# A helical minibinder against an archease domain

The starting design was a 65-residue minibinder of three helices, the first two of which lay against an archease domain-containing protein from Methanomicrobiales. All structures and binding changes described here came from computational prediction, and none was measured.

Target sequence: MSYEELSHTADVKIRARAPTREGLFEEAFRALMQVMYGEDRIGNVTRTIDLCADDPQSLLCDFLSEVLYVSEVDGLVFRDARVRLDGTRLHAVLEGEPFDRARHAMGTEVKGISYSGMSIVQDAKGYMLDILFDV

Starting design: MFSREERIFIAKVFAEEQRKLLEASGGSEELKKEQRKARAELLKLLHTEDEETREALRRFARENQ

Folding the sequences together gives this model.
């Protein structure tokens, strides 16, 4: 008779702050890439993402989910994103490189972005985001 | 568990099938929204522990490559 713990990693919750919504999206992007792939990332290859969503939280969730998907499909690890927002429309330019096992294998696999764990708060100095990465 | 290479392969096949459907729809915004949801679900399935699900995904990829 025995038991064992079924989960090896708790989900990752992060808090980001930025003076603009674009900056907040860019910081969330950076946090995701750092959790997954670490800090040793360069920007030699470019990809773009264009999205439209119903509201700002859905837009961010969709953006980061699409980043995960593009990373998987193209085998890329991204260093930076430049994000432009117009209401609930998003255009992003992502810069990264091919996945390199020696440099990028040390992080945590993220399975998805939790909408229910997300909050975006605006105050006089900018924006704060709480977000949960499913691992 | 799928290897990273297997996940990339399946994701590429899925992306191409979605592209064909979106093109056929004339770039429907509603279809784009549905397809983003489907991609998010695929990502979760690519990390499944269920062997029957993994075999179904392997079959999907083989049949549509």
């Amino acid at each position: 008779m025995s038991y064992e713990e079924l989960s090896h990693t708790a989900d990752v919750k992060i808090r980001a702050r930025a003076p603009t919504r674009e900056g907040l999206f860019e910081e969330a992007f950076r946090a995701l890439m750092q959790v997954m792939y670490g800090e040793d990332r360069i920007g030699n290859v470019t990809r773009t993402i264009d999205l439209c969503a119903d509201d700002p939280q859905s837009l961010l969730c969709d953006f980061l989910s699409e980043v995960l998907y593009v990373s998987e499909v193209d085998g890329l690890v991204f260093r930076d994103a430049r994000v432009r927002l117009d209401g609930t429309r998003l255009h992003a330019v992502l810069e990264g490189e091919p996945f390199d096992r020696a440099r990028h294998a040390m992080g945590t696999e993220v399975k998805g972005i939790s909408y229910s764990g997300m909050s975006i708060v605006q105050d006089a100095k900018g924006y704060m985001l709480d977000i949960l990465f499913d691992v | 568990m799928f290897s990273r290479e297997e996940r990339i392969f399946i994701a590429k096949v899925f992306a191409e099938e979605q592209r064909k459907l979106l093109e056929a729809s004339g770039g429907s915004e509603e279809l784009k929204k549905e397809q983003r949801k489907a991609r998010a679900e695929l990502l979760k399935l690519l990390h499944t522990e269920d062997e029957e699900t993994r075999e179904a995904l392997r079959r999907f990829a083989r049949e549509n490559q």

On binder helix 1, Arg4 rested on target Phe99, Glu5 paired with target Arg101, and Arg7 formed salt bridges with target Glu72 and Glu109. Ala11, Lys12 and Ala15 gathered around target Val73. On helix 2, Lys33, Arg36 and Arg39 paired with the target's Asp54, Asp62 and Glu66, respectively. Farther along, Leu43 covered target Leu68 and Tyr69, and His47 met target Glu109 and Lys111.

## Helix 3 and the middle of helix 2

Round 1 swapped in F60W, and the binder ended up with about the same predicted affinity. Neither aromatic side chain at this helix 3 position kept in touch with the target, which probably explains the indifference. The starting sequence remained the working design.

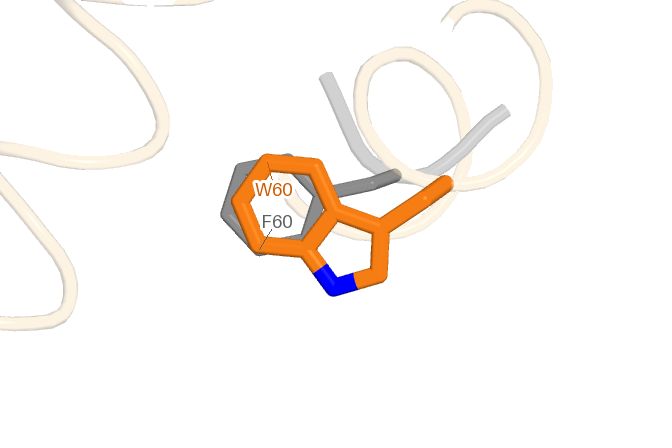
F60W, with no target residue near enough to draw; close-ups show old side chains in gray, new ones in orange and target residues in blue. Here and below, any dashes link polar atoms that lie close in one sampled model; the description keeps to bonds found in a majority of the models.

In round 2, the predicted effect of R36L/R39H was much stronger binding. Arg36 had paired with target Asp62 and hydrogen-bonded to the Cys52 backbone; leucine gave up these bonds, stayed on Leu51 and packed against Asp62 and Glu66. His39 remained on target Tyr69, exchanging the salt bridge to Glu66 for a hydrogen bond. Elsewhere, binder Ile8 settled on target Gly75. Compact side chains may suit this patch despite its acidity, though the round did not separate the replacements. Both entered the working design.

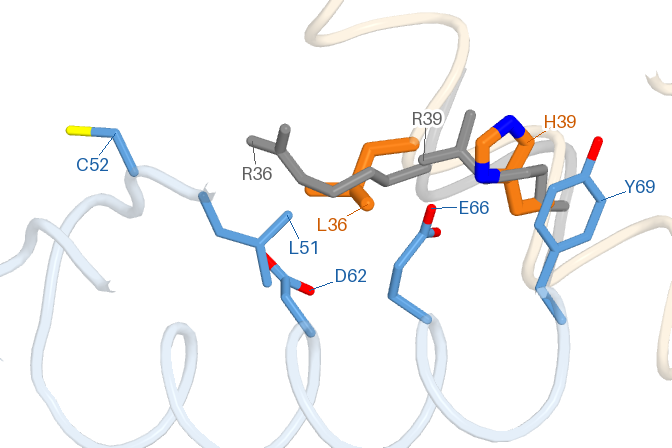
R36L/R39H beside target Leu51, Cys52, Asp62, Glu66 and Tyr69.

Binding after K12R/H39Y, in round 3, was predicted to be sharply reduced. Lys12 had held target Val73 through packing and a backbone hydrogen bond, while His39 had engaged target Glu66. The variant could not be placed reliably, so its contacts offered no explanation, and it was dropped.

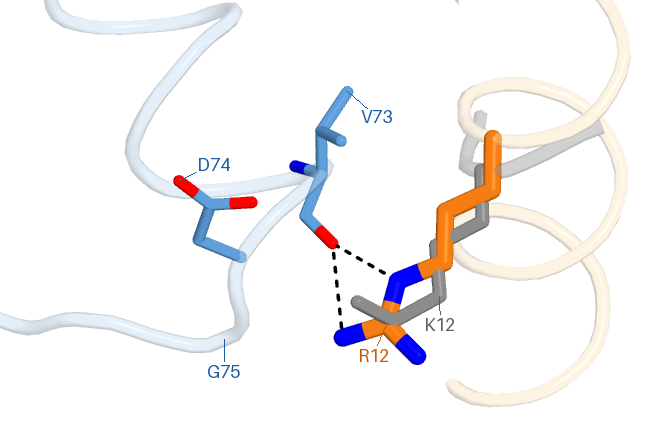
K12R near target Val73, Asp74 and Gly75.

Swapping in H39V in round 4 was expected to leave a much weaker binder. Again no dependable arrangement emerged. Valine is short, branched and unable to form a side-chain hydrogen bond, so it plausibly could not reproduce histidine's hold on target Glu66 and Tyr69.

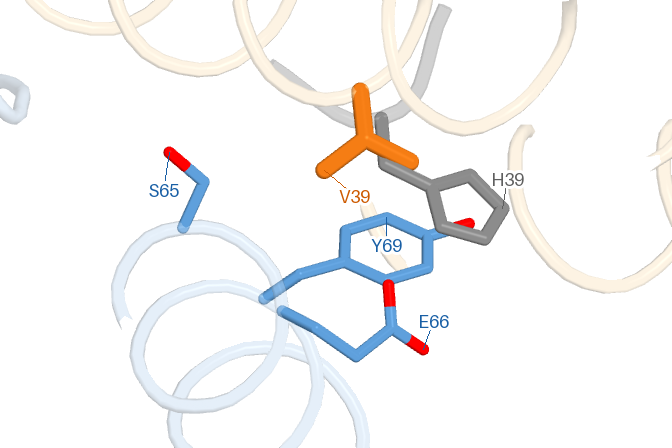
H39V near target Ser65, Glu66 and Tyr69.

## The charged side chains of helices 1 and 2

Round 5 introduced R4E/R7M, and the binder came out far weaker in the prediction. The arginines had lain against target Phe99 and the acidic pair Glu72 and Glu109; without them, the binder's position became uncertain. Losing positive charge beside those carboxylates was a plausible cause, though neither replacement could be singled out.

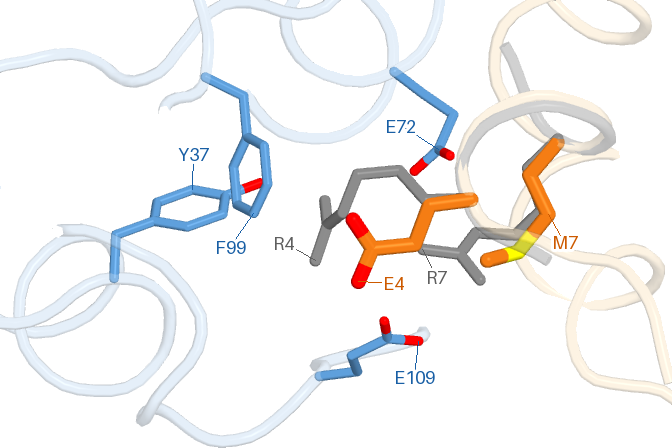
R4E/R7M laid onto the earlier design's pose, with target Tyr37, Glu72, Phe99 and Glu109.

The computed effect of K37Q, in round 6, was much weaker binding. Neither lysine nor glutamine at this helix 2 position made lasting contact with the target. Neighboring Leu36 lost its packing on target Glu66, but the contacts did not account for so large a decline.

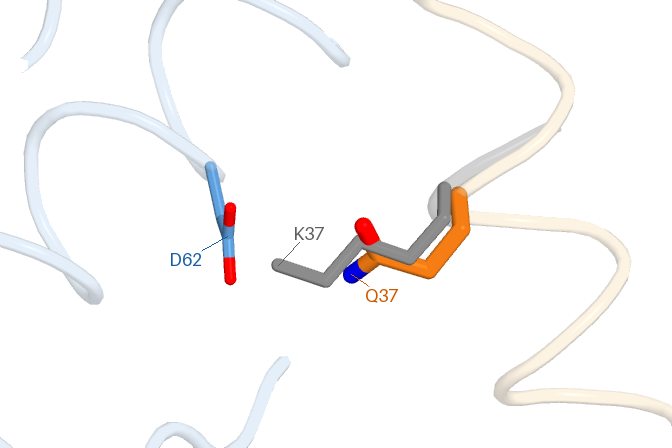
K37Q with target Asp62.

After K37Q/H39R in round 7, modelled binding was greatly reduced. Arg39 restored the salt bridge to target Glu66, and Gln37 stayed out of contact. Across on helix 1, Ile8 and Ala11 came away from target Gly75 and Glu72, and Lys12 lost its bond to the target's Val73 backbone. Since K37Q had been costly alone, the arginine's share was unclear.

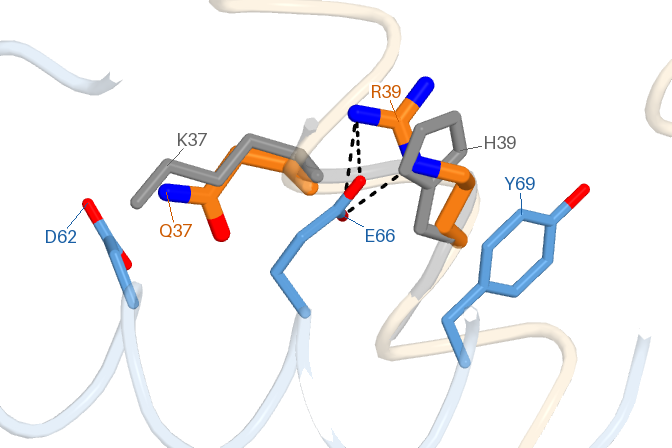
K37Q/H39R with target Asp62, Glu66 and Tyr69.

Introducing R4M/L46F in round 8 left a much weaker binder, by prediction. Met4 lay on target Phe99 as arginine had, and Phe46, on helix 2, pressed against target Glu72, which leucine had only grazed. The contacts showed no obvious defect; either the lost charge or the added bulk might have been responsible.

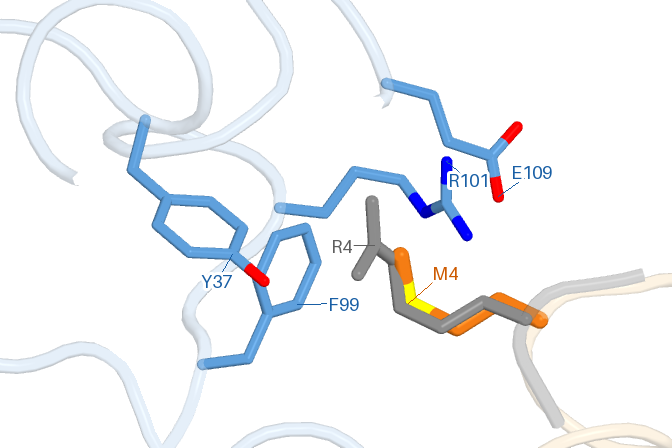
R4M among target Tyr37, Phe99, Arg101 and Glu109.

Round 9 swapped in R7E, and predicted affinity ended up far lower. A carboxylate now sat close to target Glu72 and Glu109, where arginine had formed salt bridges. Binder Arg4 took up a pairing with Glu72, but this apparently could not offset the switch from attraction to repulsion.

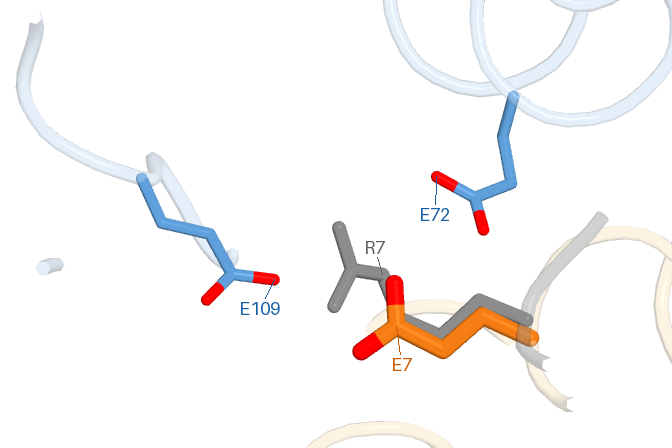
R7E facing target Glu72 and Glu109.

In round 10, the expected effect of R7K/K12R was much weaker binding. Arg12 preserved lysine's contacts with target Val73. Lys7 paired with target Glu109 but no longer engaged Glu72, and binder Ala11 also left that residue, although His47 gained a hydrogen bond to Glu109. This suggested, without isolating the cause, that position 7 needed arginine's reach and broad guanidinium group as well as its charge.

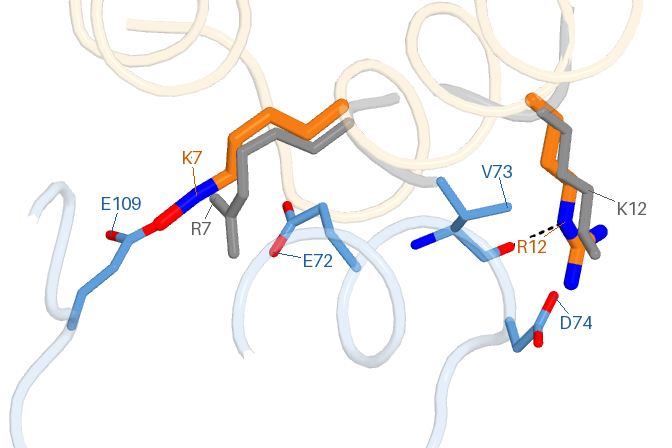
R7K/K12R with target Glu72, Val73, Asp74 and Glu109.

## Nonpolar positions along the binding face

Predicted binding after I8Y/L46I, in round 11, was essentially unchanged. Tyr8 spread over target Val73, Asp74 and Gly75, where isoleucine had touched only the glycine, and Ile46 packed against target Glu72. Meanwhile, binder Lys12 let go of Val73 and Arg7 lost its packing on Glu72. Gains and losses may have cancelled, and the round 2 sequence remained the working design.

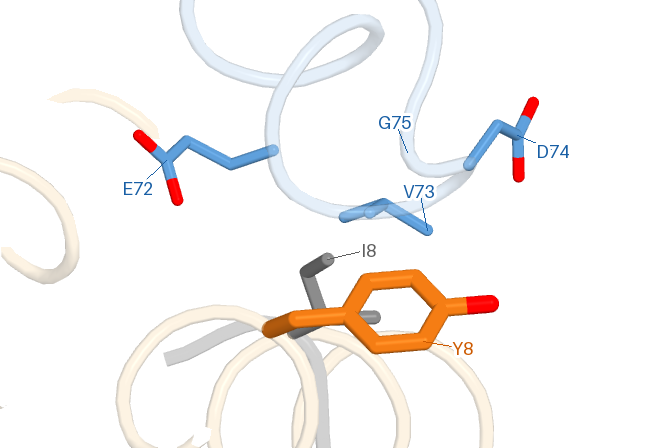
I8Y beside target Glu72, Val73, Asp74 and Gly75.

Swapping in A40M in round 12 was predicted to leave a far weaker binder. Ala40, on helix 2, had made no regular contact, whereas methionine reached target Asp62 and the whole binder shifted. Helix 1 picked up contacts with target Lys111 but lost those with Phe99 and Arg101. A small side chain here seemingly allowed the helices to seat together.

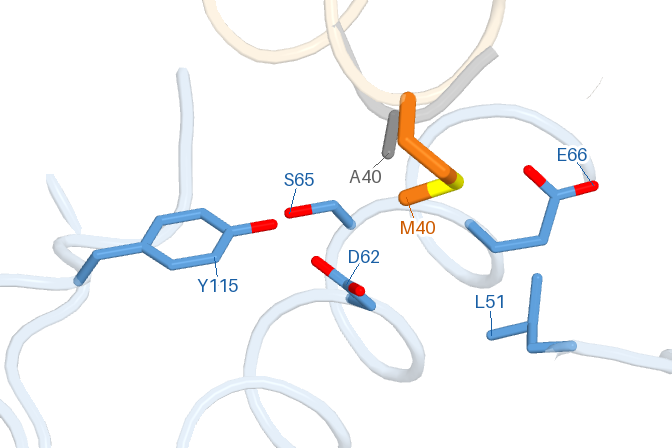
A40M, with the old binder laid onto the new pose, near target Leu51, Asp62, Ser65, Glu66 and Tyr115.

Round 13 brought in K37R/L43Y, and the binder ended up weaker in the model. Position 37 still had no steady partner. Tyr43 kept target Leu68 but left Tyr69, reaching Glu72, Lys111 and the Val110 backbone instead. Among other changes, binder Arg7 lost its salt bridge to target Glu109. The larger ring may have disturbed helix 1, though K37R could also have contributed.

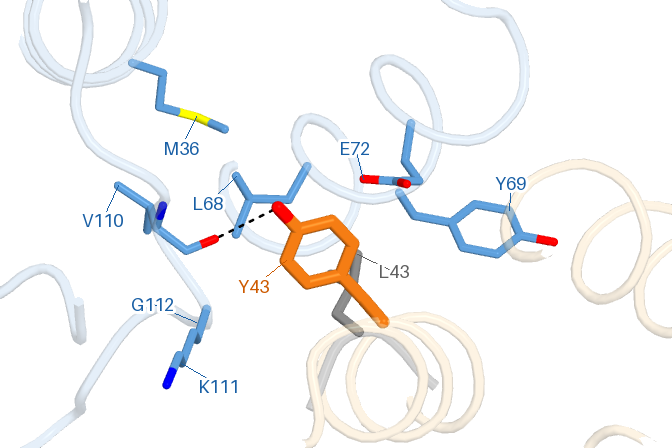
L43Y among target Leu68, Tyr69, Glu72, Val110 and Lys111.

## Around the target's Tyr69 to Gly75 stretch

The predicted effect of I8Q, in round 14, was stronger binding. Isoleucine had simply leaned on target Gly75, whereas glutamine hydrogen-bonded to the backbone of Val73. Carbonyls near the end of a helix often lack partners, so an amide donor may have been well suited here. Gln8 joined the working design.

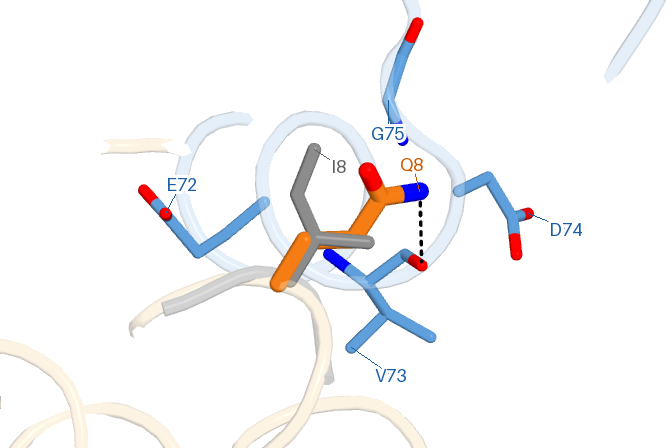
I8Q beside target Glu72, Val73, Asp74 and Gly75.

Binding after H39R, in round 15, was computed to be reduced. Arginine replaced histidine's hydrogen bond to target Glu66 with a salt bridge and still lay on Tyr69, but binder Leu42 lost contact with that ring. This isolated reversal supported a role for His39 in the round 2 gain, and suggested that fit mattered more here than charge.

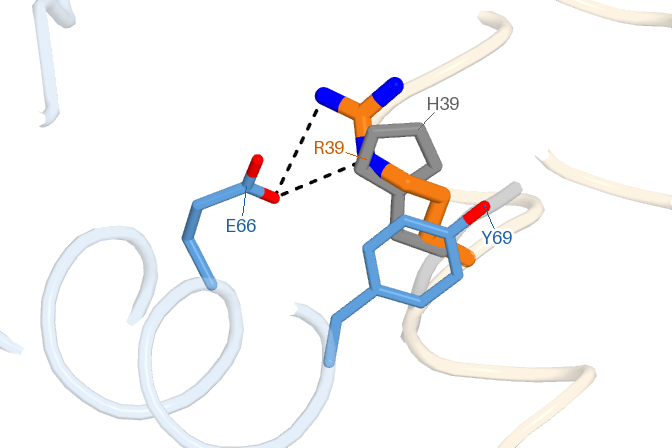
H39R with target Glu66 and Tyr69.

Introducing R4K/F9A in round 16 left predicted affinity about level. Lys4 rested on target Phe99 as arginine had, and position 9 stayed clear of the target with either side chain. Binder Leu42 again left target Tyr69, so that loss alone was probably not decisive. Neither replacement was carried forward.

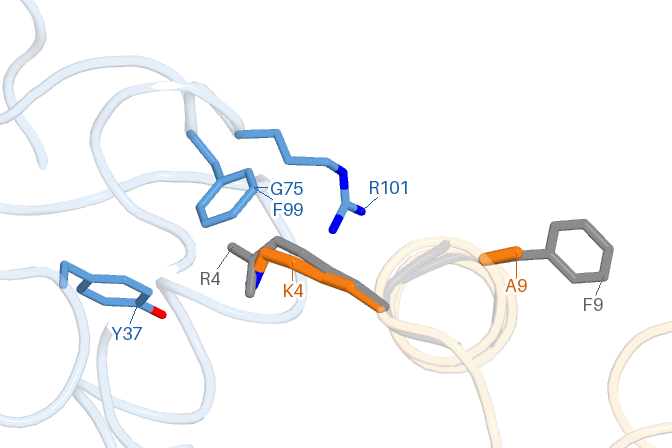
R4K/F9A with target Tyr37, Gly75, Phe99 and Arg101.

Round 17 swapped in R7H, and modelled binding ended up far weaker. Histidine packed against target Glu72 and hydrogen-bonded to it, but the salt bridges to Glu72 and Glu109 vanished, as did binder Gln8's bond to Val73. A new bond from binder His47 to Glu109 did not compensate. Being shorter and mostly neutral, histidine presumably could not span the acidic pair.

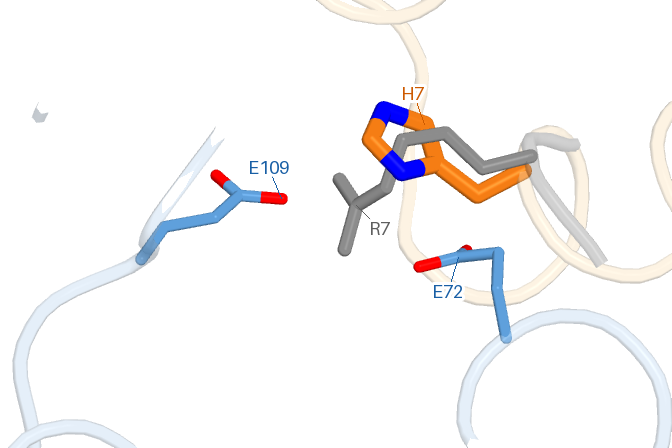
R7H facing target Glu72 and Glu109.

In round 18, the predicted effect of Q8R/A11V was much weaker binding. Arg8 bonded to the target backbone at Glu72 instead of Val73, and Val11 added target Tyr69 to alanine's contacts. Binder Lys12 and Leu42 lost their packing on Val73 and Tyr69, respectively. Valine may have crowded a close approach, or arginine may have fitted poorly; the round could not distinguish them.

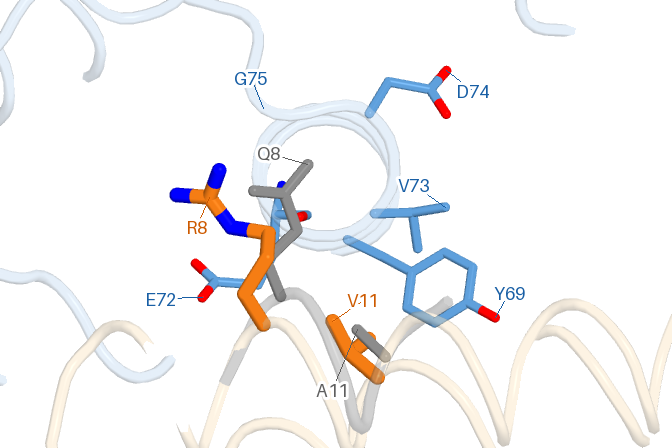
Q8R/A11V with target Tyr69, Glu72, Val73, Asp74 and Gly75.

## The interface as a whole

The best design was that of round 14, which carried I8Q/R36L/R39H and was predicted to bind far more strongly than the start.

Final design: MFSREERQFIAKVFAEEQRKLLEASGGSEELKKEQLKAHAELLKLLHTEDEETREALRRFARENQ

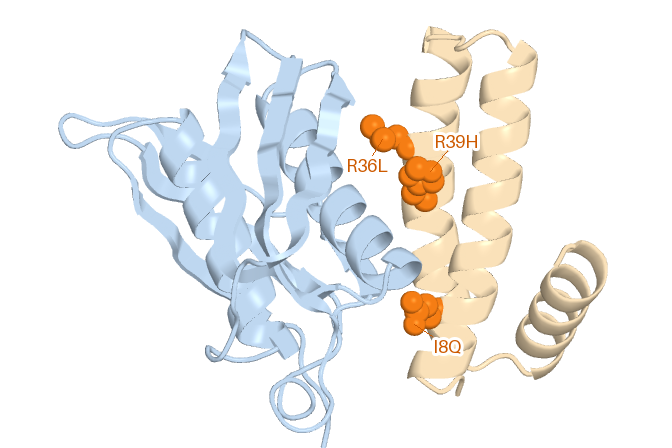
The final complex, with the target in pale blue, the binder in pale orange and side chains that differ from the start as orange spheres.

On binder helix 1, the predictions favored arginine at position 7 to span target Glu72 and Glu109, and glutamine at 8 to bond with the Val73 backbone, alongside Ala11, Lys12 and Ala15. Arginine or lysine served at position 4, against target Phe99. On helix 2, they favored histidine at 39, meeting target Glu66 and Tyr69, together with Leu36 on target Leu51, although that leucine was never tested alone. Leu42, Leu43 and Leu46 supplied nonpolar cover for target Leu68, Tyr69 and Glu72.

The predictions disfavored acidic or shorter side chains at binder position 7, valine or arginine at 39, methionine's bulk at 40 and, for unclear reasons, glutamine in place of Lys37. Larger residues at 11, 43 and 46 were suspect, but were tried only in combination. Overall, added contacts tended not to help when they displaced those already formed around the target's Tyr69, Glu72 and Val73.